Case study: redesigning a minibinder against 3-oxoacyl-ACP reductase

The target is 3-oxoacyl-ACP reductase from Alphaproteobacteria, in a sequence that may be one domain of the protein.

Target sequence: MIGLTRTLAREFGPDRIRVNAIAPGWVLTERQKKLWVTPESLAAHLSRQCLPDPIEPADMAGAVLFLASAASRMMTSQTLILDGGYISS
Starting binder, the first working design: QPWHILVVPFAKGAKKAAEKIKRRLVAKGWQPLEYLDRPDGTRVAVFVVVPKPPPEPELTDDIAEFRRQLIAQLKAL

Computed backbone of the complex, before any changes:
Amino acid sequence: MIGLTRTLAREFGPDRIRVNAIAPGWVLTERQKKLWVTPESLAAHLSRQCLPDPIEPADMAGAVLFLASAASRMMTSQTLILDGGYISS
Amino acid sequence: QPWHILVVPFAKGAKKAAEKIKRRLVAKGWQPLEYLDRPDGTRVAVFVVVPKPPPEPELTDDIAEFRRQLIAQLKAL
Repeated sequence: MIGLTRTLAREFGPDRIRVNAIAPGWVLTERQKKLWVTPESLAAHLSRQCLPDPIEPADMAGAVLFLASAASRMMTSQTLILDGGYISS
Repeated sequence: QPWHILVVPFAKGAKKAAEKIKRRLVAKGWQPLEYLDRPDGTRVAVFVVVPKPPPEPELTDDIAEFRRQLIAQLKAL
């Protein structure tokens, strides 16, 4: 995945086309909310995130807009990790 | 998450390059993209990229819901 982002960014950079990726952490869908019947499994995952809230699909939108905008004009070949600060250790 | 989001903004008229990127992703077996027109005159190709092999049916439904909600939020903004 990261290699694909870099390859595309290199190939299309001469056309002034930027290519960046977002690597989400655990994104909680409505289906997963219904399937996760134990507060314990959710709490275990959230205890490893720096931010206390579960990630939702809409939380990716701000990063997409940033990467689409002139605010990121010199960003290409990059992967932004949006995982609430998840620390696996 | 087994999926990533690729964000490829381009000016109108860069459609040929966007199609080349789409062909590369499809040739690798990745899921198709959505195109979004932004008010500032840019077009953004947004891909939800999933590794091979195809995921379990439950994960496929989650990916579809994720794409739908993300695209709806992007259109609302």

Every structure described here, and every gain, loss or absence of change, is a computed estimate and not a laboratory measurement.

1. The first step is the replacement R24S, in the binder's helix 1. R24 lies against the target's L8 and forms a salt bridge with the target's E11. The change is predicted to be neutral, and the working design stays as it was. S24 has no lasting contact with the target, while the binder's L25 now reaches the target's L8. A likely reason is that a salt bridge at the edge of an interface earns little, since both charges must give up water to form it.

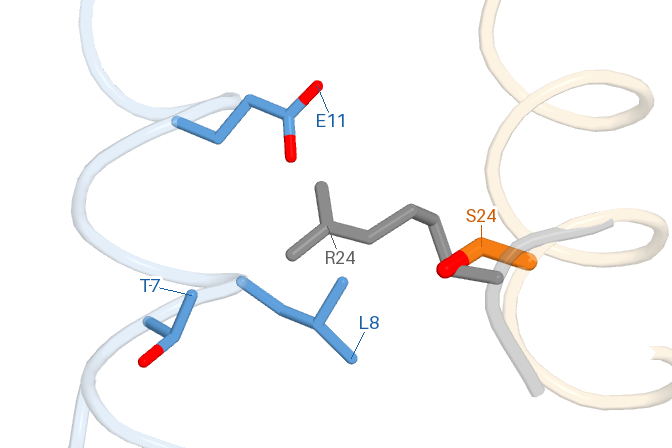
R24S beside the target's T7, L8 and E11, with the old side chain in gray, the new one in orange and the target's residues in blue. Only one of the repeated predictions is pictured each time, with dashes for its possible hydrogen bonds; the text counts only contacts that most of the models share.

2. The same residue changes again, this time by R24L, which swaps the charge for a greasy side chain. The starting contacts are those of step 1: L8 and the salt bridge with E11. By the model, this binder is neither more nor less likely to bind, so R24 is kept. L24 only grazes the target's L8 and E11. Elsewhere, the binder's D62 loses its hydrogen bonds to the target's T29 and Q32, while the binder's D61 gains a salt bridge with the target's R31. Leucine probably finds too little greasy surface here to repay the lost charge pair with a clear gain.

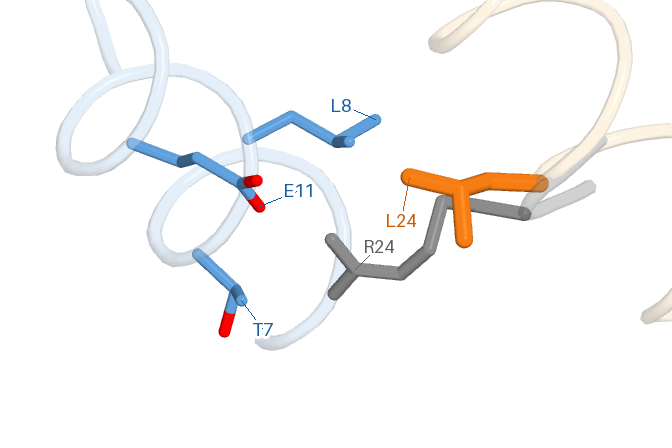
R24L beside the target's T7, L8 and E11.

3. V49M lengthens a side chain in the binder's strand 3, where V49 rests on the target's M1. The calculation shows no meaningful preference, and V49 remains. M49 meets the same M1, and the binder's L25 and K28 pick up contacts with the target's L8 and L4. One greasy side chain has taken the place of another against a single residue, which may be why so little changes.

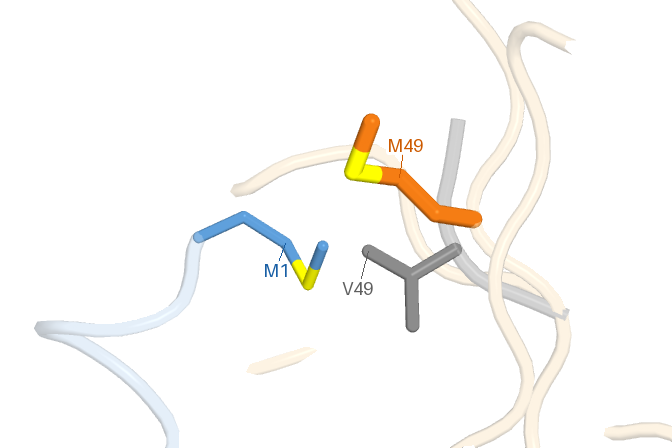
V49M beside the target's M1.

4. Q1V alters the binder's first residue, in a loop. Q1 touches the target's P24, W26 and V27, and its side chain hydrogen-bonds to the backbone of V27. Predicted binding is essentially unchanged, and Q1 stays. V1 keeps P24 and V27, loses W26, and pairs backbone to backbone with the target's G25. That new backbone bond may offset the lost side-chain one.

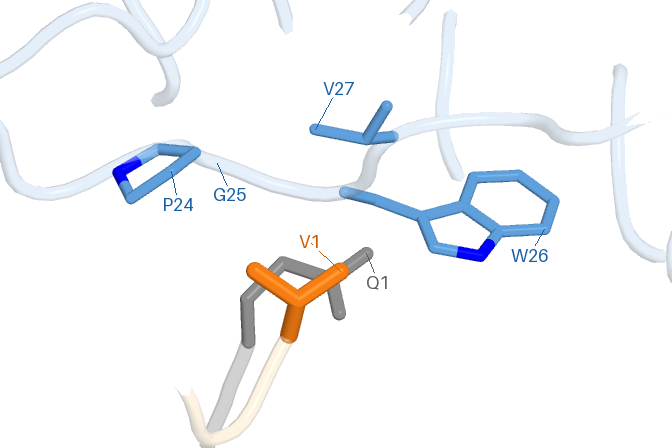
Q1V beside the target's P24, G25, W26 and V27.

5. D62Q acts in helix 2 of the binder. D62 hydrogen-bonds to the target's T29 and Q32 and forms a salt bridge with the target's R31. The replacement is predicted to be beneficial, and it enters the working design. Q62 has none of those polar bonds; it lies against the target's V27 and T29. Around it, the binder's W3 now meets P24, A17 meets D15 and I21 meets I17, while I5 loses M60 and Q1 loses V27. The contact list alone would not forecast a gain. Perhaps a neutral side chain pays less than a charged one to sit against V27.

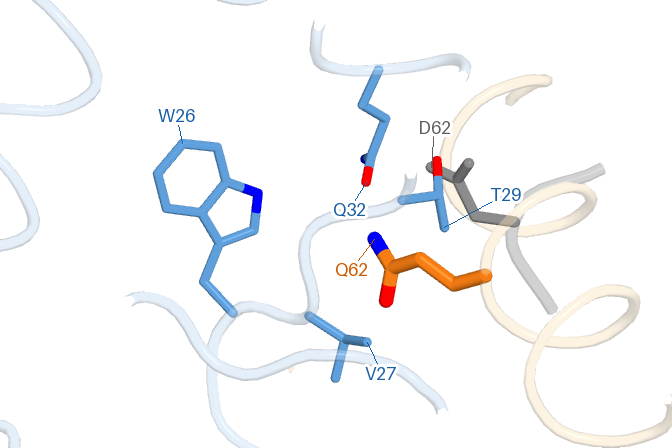
D62Q beside the target's W26, V27, T29 and Q32, with the old binder laid onto the new pose.

6. I5L exchanges one greasy residue for its isomer in the binder's strand 1. I5 pairs backbone to backbone with the target's I22 and also rests its side chain there. Predicted binding is weaker, so I5 is retained. L5 keeps both contacts with I22, and the losses fall elsewhere: the binder's I21 leaves I17, R24 leaves L8 and E58 leaves Q32. The direct contacts do not explain the result. One possibility is that isoleucine, branched next to the backbone, is better suited to a strand than leucine.

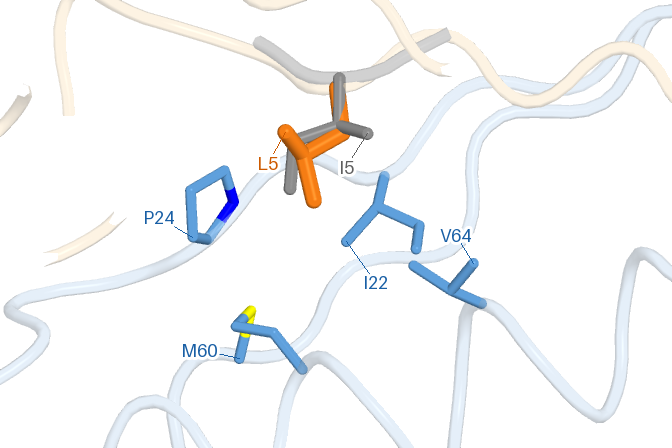
I5L beside the target's I22, P24, M60 and V64.

7. V7F puts a large aromatic ring in the same strand. V7 pairs backbone to backbone with the target's N20, and its side chain sits against V64 and L67. The calculation strongly disfavors the change, and V7 stays. F7 keeps all of these contacts and adds the target's A68, yet the binder's P9 loses A68, A14 loses I17 and A17 loses D15. The likely reason is size: phenylalanine may be too bulky for a place that valine fills, pushing neighboring parts of the binder out of position.

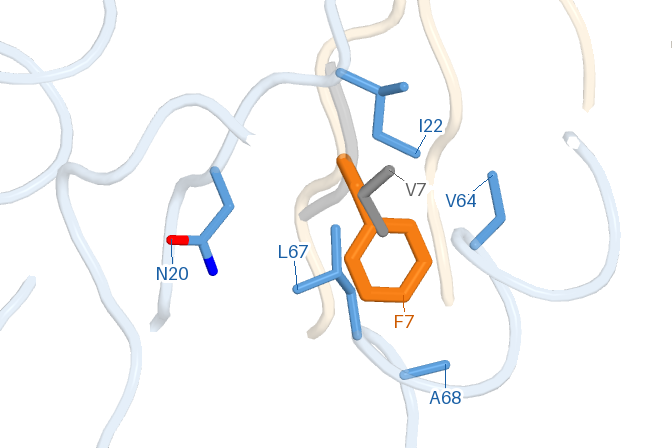
V7F beside the target's N20, I22, V64, L67 and A68.

8. W3L removes a large aromatic residue from the loop ahead of strand 1, where W3 touches the target's P24. This binder is more likely to bind, by the model, and L3 joins the working design. L3 turns to the target's M60, which the binder's I5 also touches again. The side chain of Q62 gains a hydrogen bond to the backbone of V27, and R38 reaches S69. In exchange, Q1 gives up its contacts with P24 and G25. A smaller, flexible greasy side chain probably fits beside M60 more easily than the broad ring system.

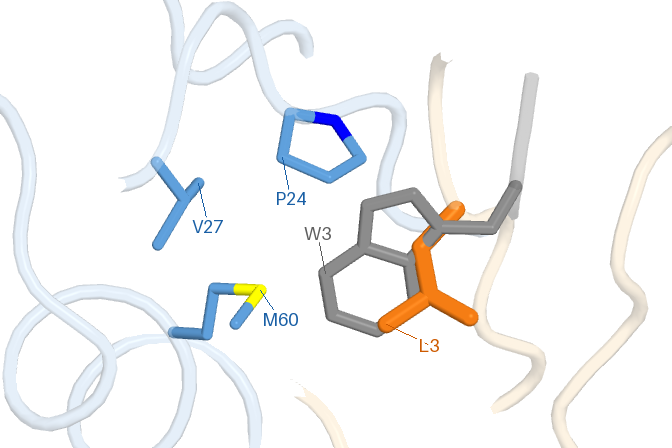
W3L beside the target's P24, V27 and M60.

9. Two replacements come together: P2N in the first loop and R38M in the binder's strand 2. P2 only brushes the target's P24, while R38 lies along A68 and S69. The pair is predicted to be helpful, and both changes are carried forward. N2 has no lasting contact; M38 keeps A68 and S69 and adds the target's L65. The binder's E58 loses a backbone hydrogen bond to Q32. Methionine's greasy chain plausibly suits L65 and A68 better than a charged arginine, but the two changes are never tested apart, so neither can claim the gain.

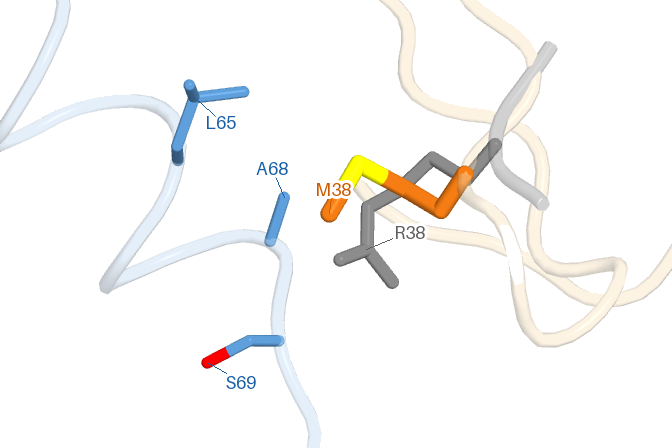
R38M beside the target's L65, A68 and S69.

10. A14S adds a hydroxyl group in the loop before helix 1, where A14 sits against the target's I17. The step is predicted to be harmless but no improvement, and A14 is kept. S14 still touches I17, and its side chain hydrogen-bonds to the backbone of the target's D15. E58 recovers its backbone hydrogen bond to Q32, while D61 loses its salt bridge with R31. The new polar bond may be largely paid for by the water that serine gives up.

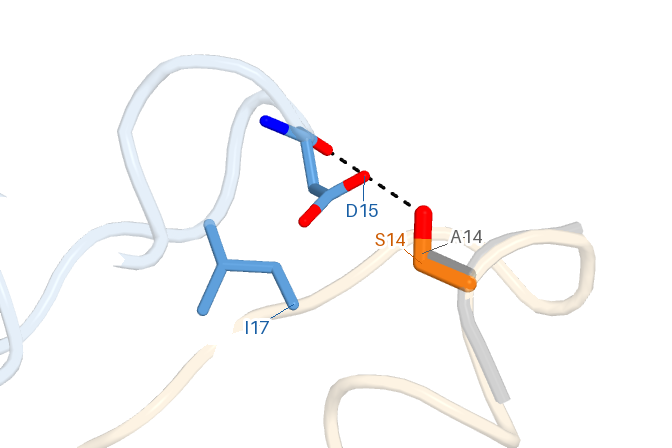
A14S beside the target's D15 and I17.

11. W30Q replaces the tryptophan in the loop after helix 1 with a polar residue. W30 covers the target's M1 and L4. The change is predicted to be highly deleterious, and W30 stays. Q30 has no lasting contact with the target. The binder's L3, L6 and I21 gain contacts with P24, V19 and L8, but I21 leaves I17, L25 leaves L8 and E58 leaves Q32. The simplest inference is that M1 and L4 need the broad greasy surface that the indole ring supplies.

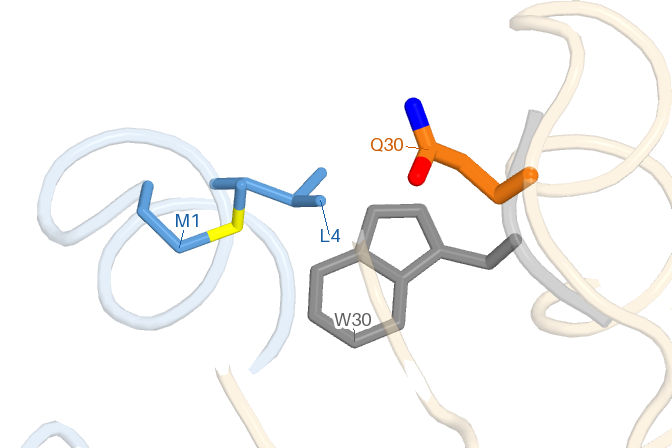
W30Q beside the target's M1 and L4.

12. F66L trims an aromatic residue in helix 2, where F66 rests on the target's M60, A61 and V64. Predicted binding holds level, and F66 remains. L66 keeps M60 and A61 but not V64. The binder's V7 gains A68 and Q62 gains a hydrogen bond to Q32, while Q73 loses its hydrogen bond to the backbone of G62 and L74 loses L65. Both side chains are greasy, so leucine probably preserves most of what phenylalanine provides.

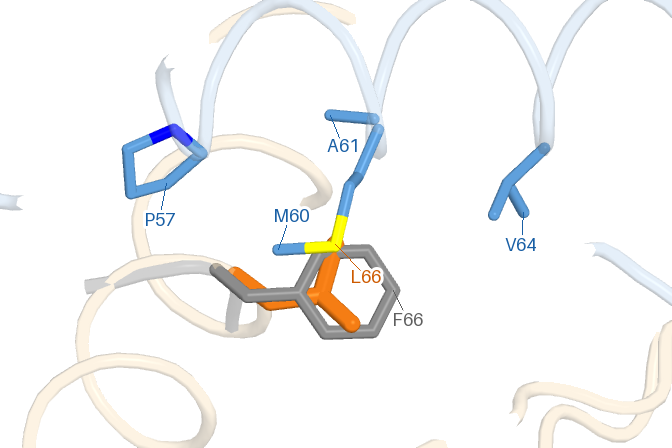
F66L beside the target's P57, M60, A61 and V64.

13. Two replacements are made at once: R24G in helix 1 and E65T in helix 2. R24 holds its salt bridge with the target's E11, and E65 touches P57. The calculation neither favors nor disfavors the pair, so neither is adopted. G24 contacts nothing lastingly, while T65 touches T29 as well as P57. D61 loses its salt bridge with R31, and Q69 loses P57. The result fits the earlier sign that the E11 salt bridge adds little, although a paired test cannot exclude two effects that cancel.

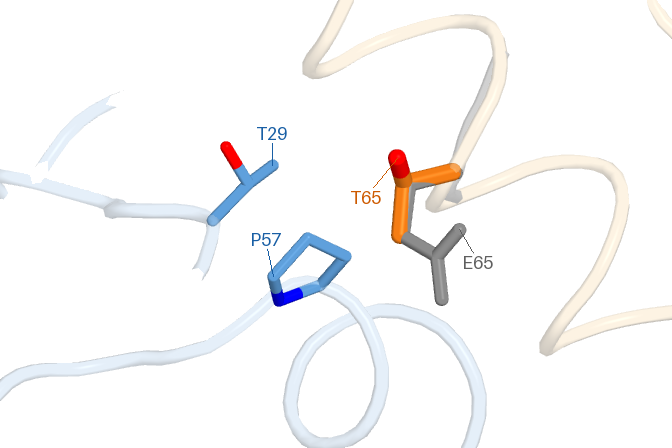
E65T beside the target's T29 and P57.

14. L3M revisits the first loop, where L3 lies against the target's M60. The change is predicted to be neutral, and L3 is kept. M3 meets the same M60; nearby, the side chain of N2 gains a hydrogen bond to the backbone of G25, and Q62 touches Q32. Both side chains are flexible, greasy and similar in size, which probably explains why they serve equally well.

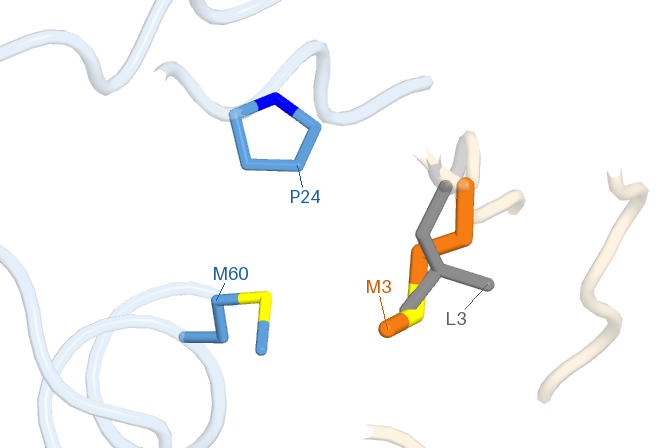
L3M beside the target's P24 and M60.

15. K20E reverses a charge in helix 1, and L74N, made with it, brings a polar group into helix 2. K20 touches the target's F12, and L74 touches L65. By the model, the pair is about as likely to bind as the working design, which is left unchanged. E20 still meets F12, whereas N74 barely reaches L65. K28 loses L4 and M38 loses L65. F12 carries no charge, so the sign at position 20 may matter little, but the pairing hides each separate effect.

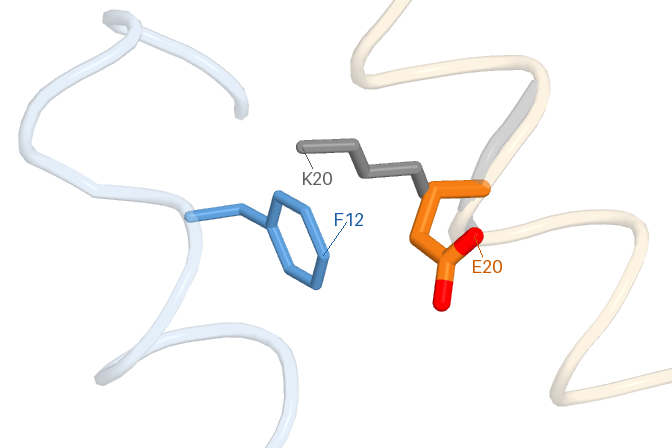
K20E beside the target's F12.

16. P9V, in strand 1, is combined with E65L, in helix 2. P9 rests on the target's R18 and A68, and E65 on P57. Together they are predicted to make no real difference, and both original residues stay. V9 keeps its contacts and gains a backbone-to-backbone hydrogen bond with R18, which proline, lacking a backbone N–H, is less equipped to form. L65 touches T29 and P57. I21 gains L8 and Q73 gains A61, but D61 loses its salt bridge with R31 and Q69 loses P57. These exchanges may balance.

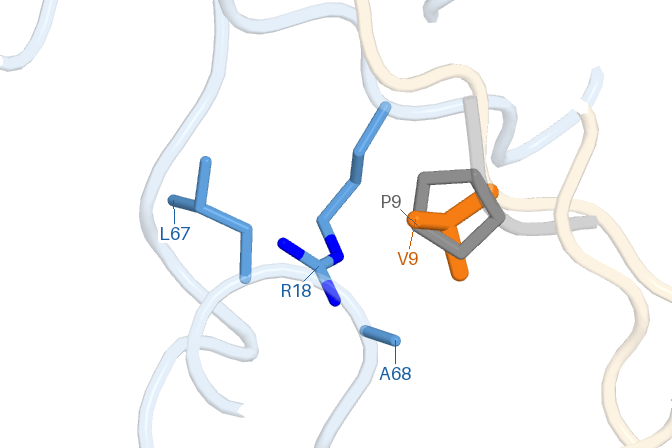
P9V beside the target's R18, L67 and A68.

17. W30L returns to the loop tryptophan that covers the target's M1 and L4, now offering a smaller greasy side chain. Predicted binding is far weaker, and W30 is retained. L30 barely meets L4 and no longer touches M1. L6 gains V19, but A14 leaves I17, A17 leaves D15 and Q62 loses its hydrogen bond to the backbone of V27. Since leucine is itself greasy, greasiness alone seems insufficient; the size of the aromatic surface probably matters too.

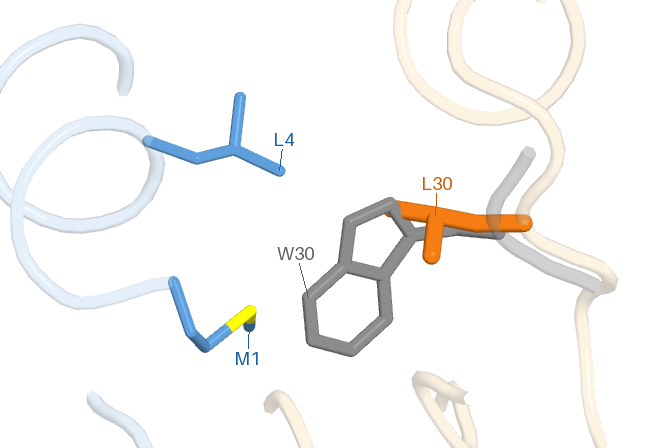
W30L beside the target's M1 and L4.

18. H4Q in strand 1 is joined by L70M in helix 2. H4 sits against the target's M1, and L70 against A61, V64 and L65. The combination is predicted to be neutral, and the working design does not change. Q4 still touches M1; M70 keeps A61 and V64 but loses L65, while Q73 gains A61. Methionine is greasy like leucine, which may be why its exchange is tolerated, though the two effects cannot be separated.

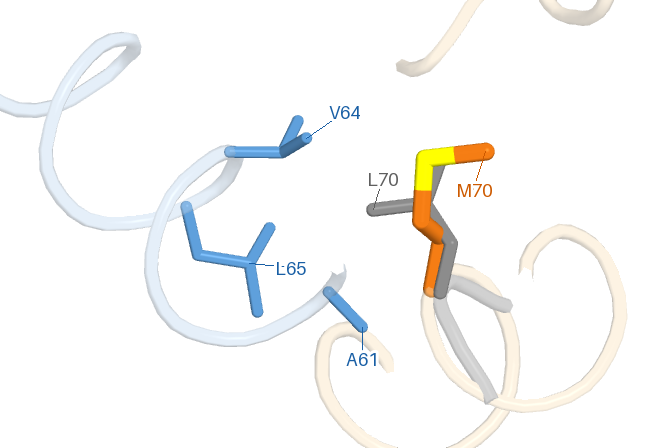
L70M beside the target's A61, V64 and L65.

The best design overall is the one reached at step 9, carrying P2N, W3L, R38M and D62Q. Its predicted binding is far stronger than that of the starting binder.

Final design: QNLHILVVPFAKGAKKAAEKIKRRLVAKGWQPLEYLDMPDGTRVAVFVVVPKPPPEPELTDQIAEFRRQLIAQLKAL

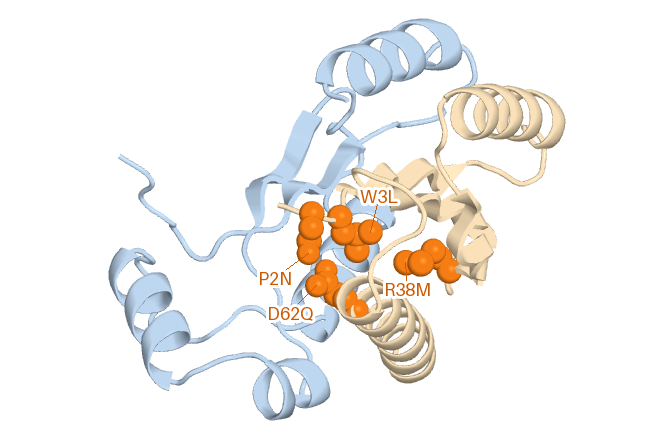
The whole final complex, with the target in pale blue, the binder in pale orange and the side chains that differ from the start as orange spheres.

What this target wants from a binder, so far as these predictions show, is a well-fitted greasy surface. The clearest demand is at position 30, where the predictions favor tryptophan over M1 and L4; neither a polar residue nor a smaller greasy one replaces it. In strand 1, they favor isoleucine at position 5, beside I22, and valine at position 7, beside V64 and L67, where a large ring should be avoided. At position 3, leucine or methionine suits M60, and leucine is preferred to tryptophan.

Near V27, the predictions favor a neutral glutamine at position 62 over aspartate, despite the polar bonds lost. Methionine at position 38, against L65, A68 and S69, is a reasonable choice, but its gain is shared with asparagine at position 2. At position 66, against M60 and A61, either phenylalanine or leucine will do.

Other places are more forgiving. The salt bridge from R24 to E11 appears dispensable, and positions 1, 14 and 49 accept the single changes tried. Positions 4, 9, 20, 65, 70 and 74 were changed only in pairs, so their tolerance is less certain. Counting contacts is a poor guide: F7 gains one and is predicted to do much worse, while Q62 gives up a salt bridge and is predicted to do better.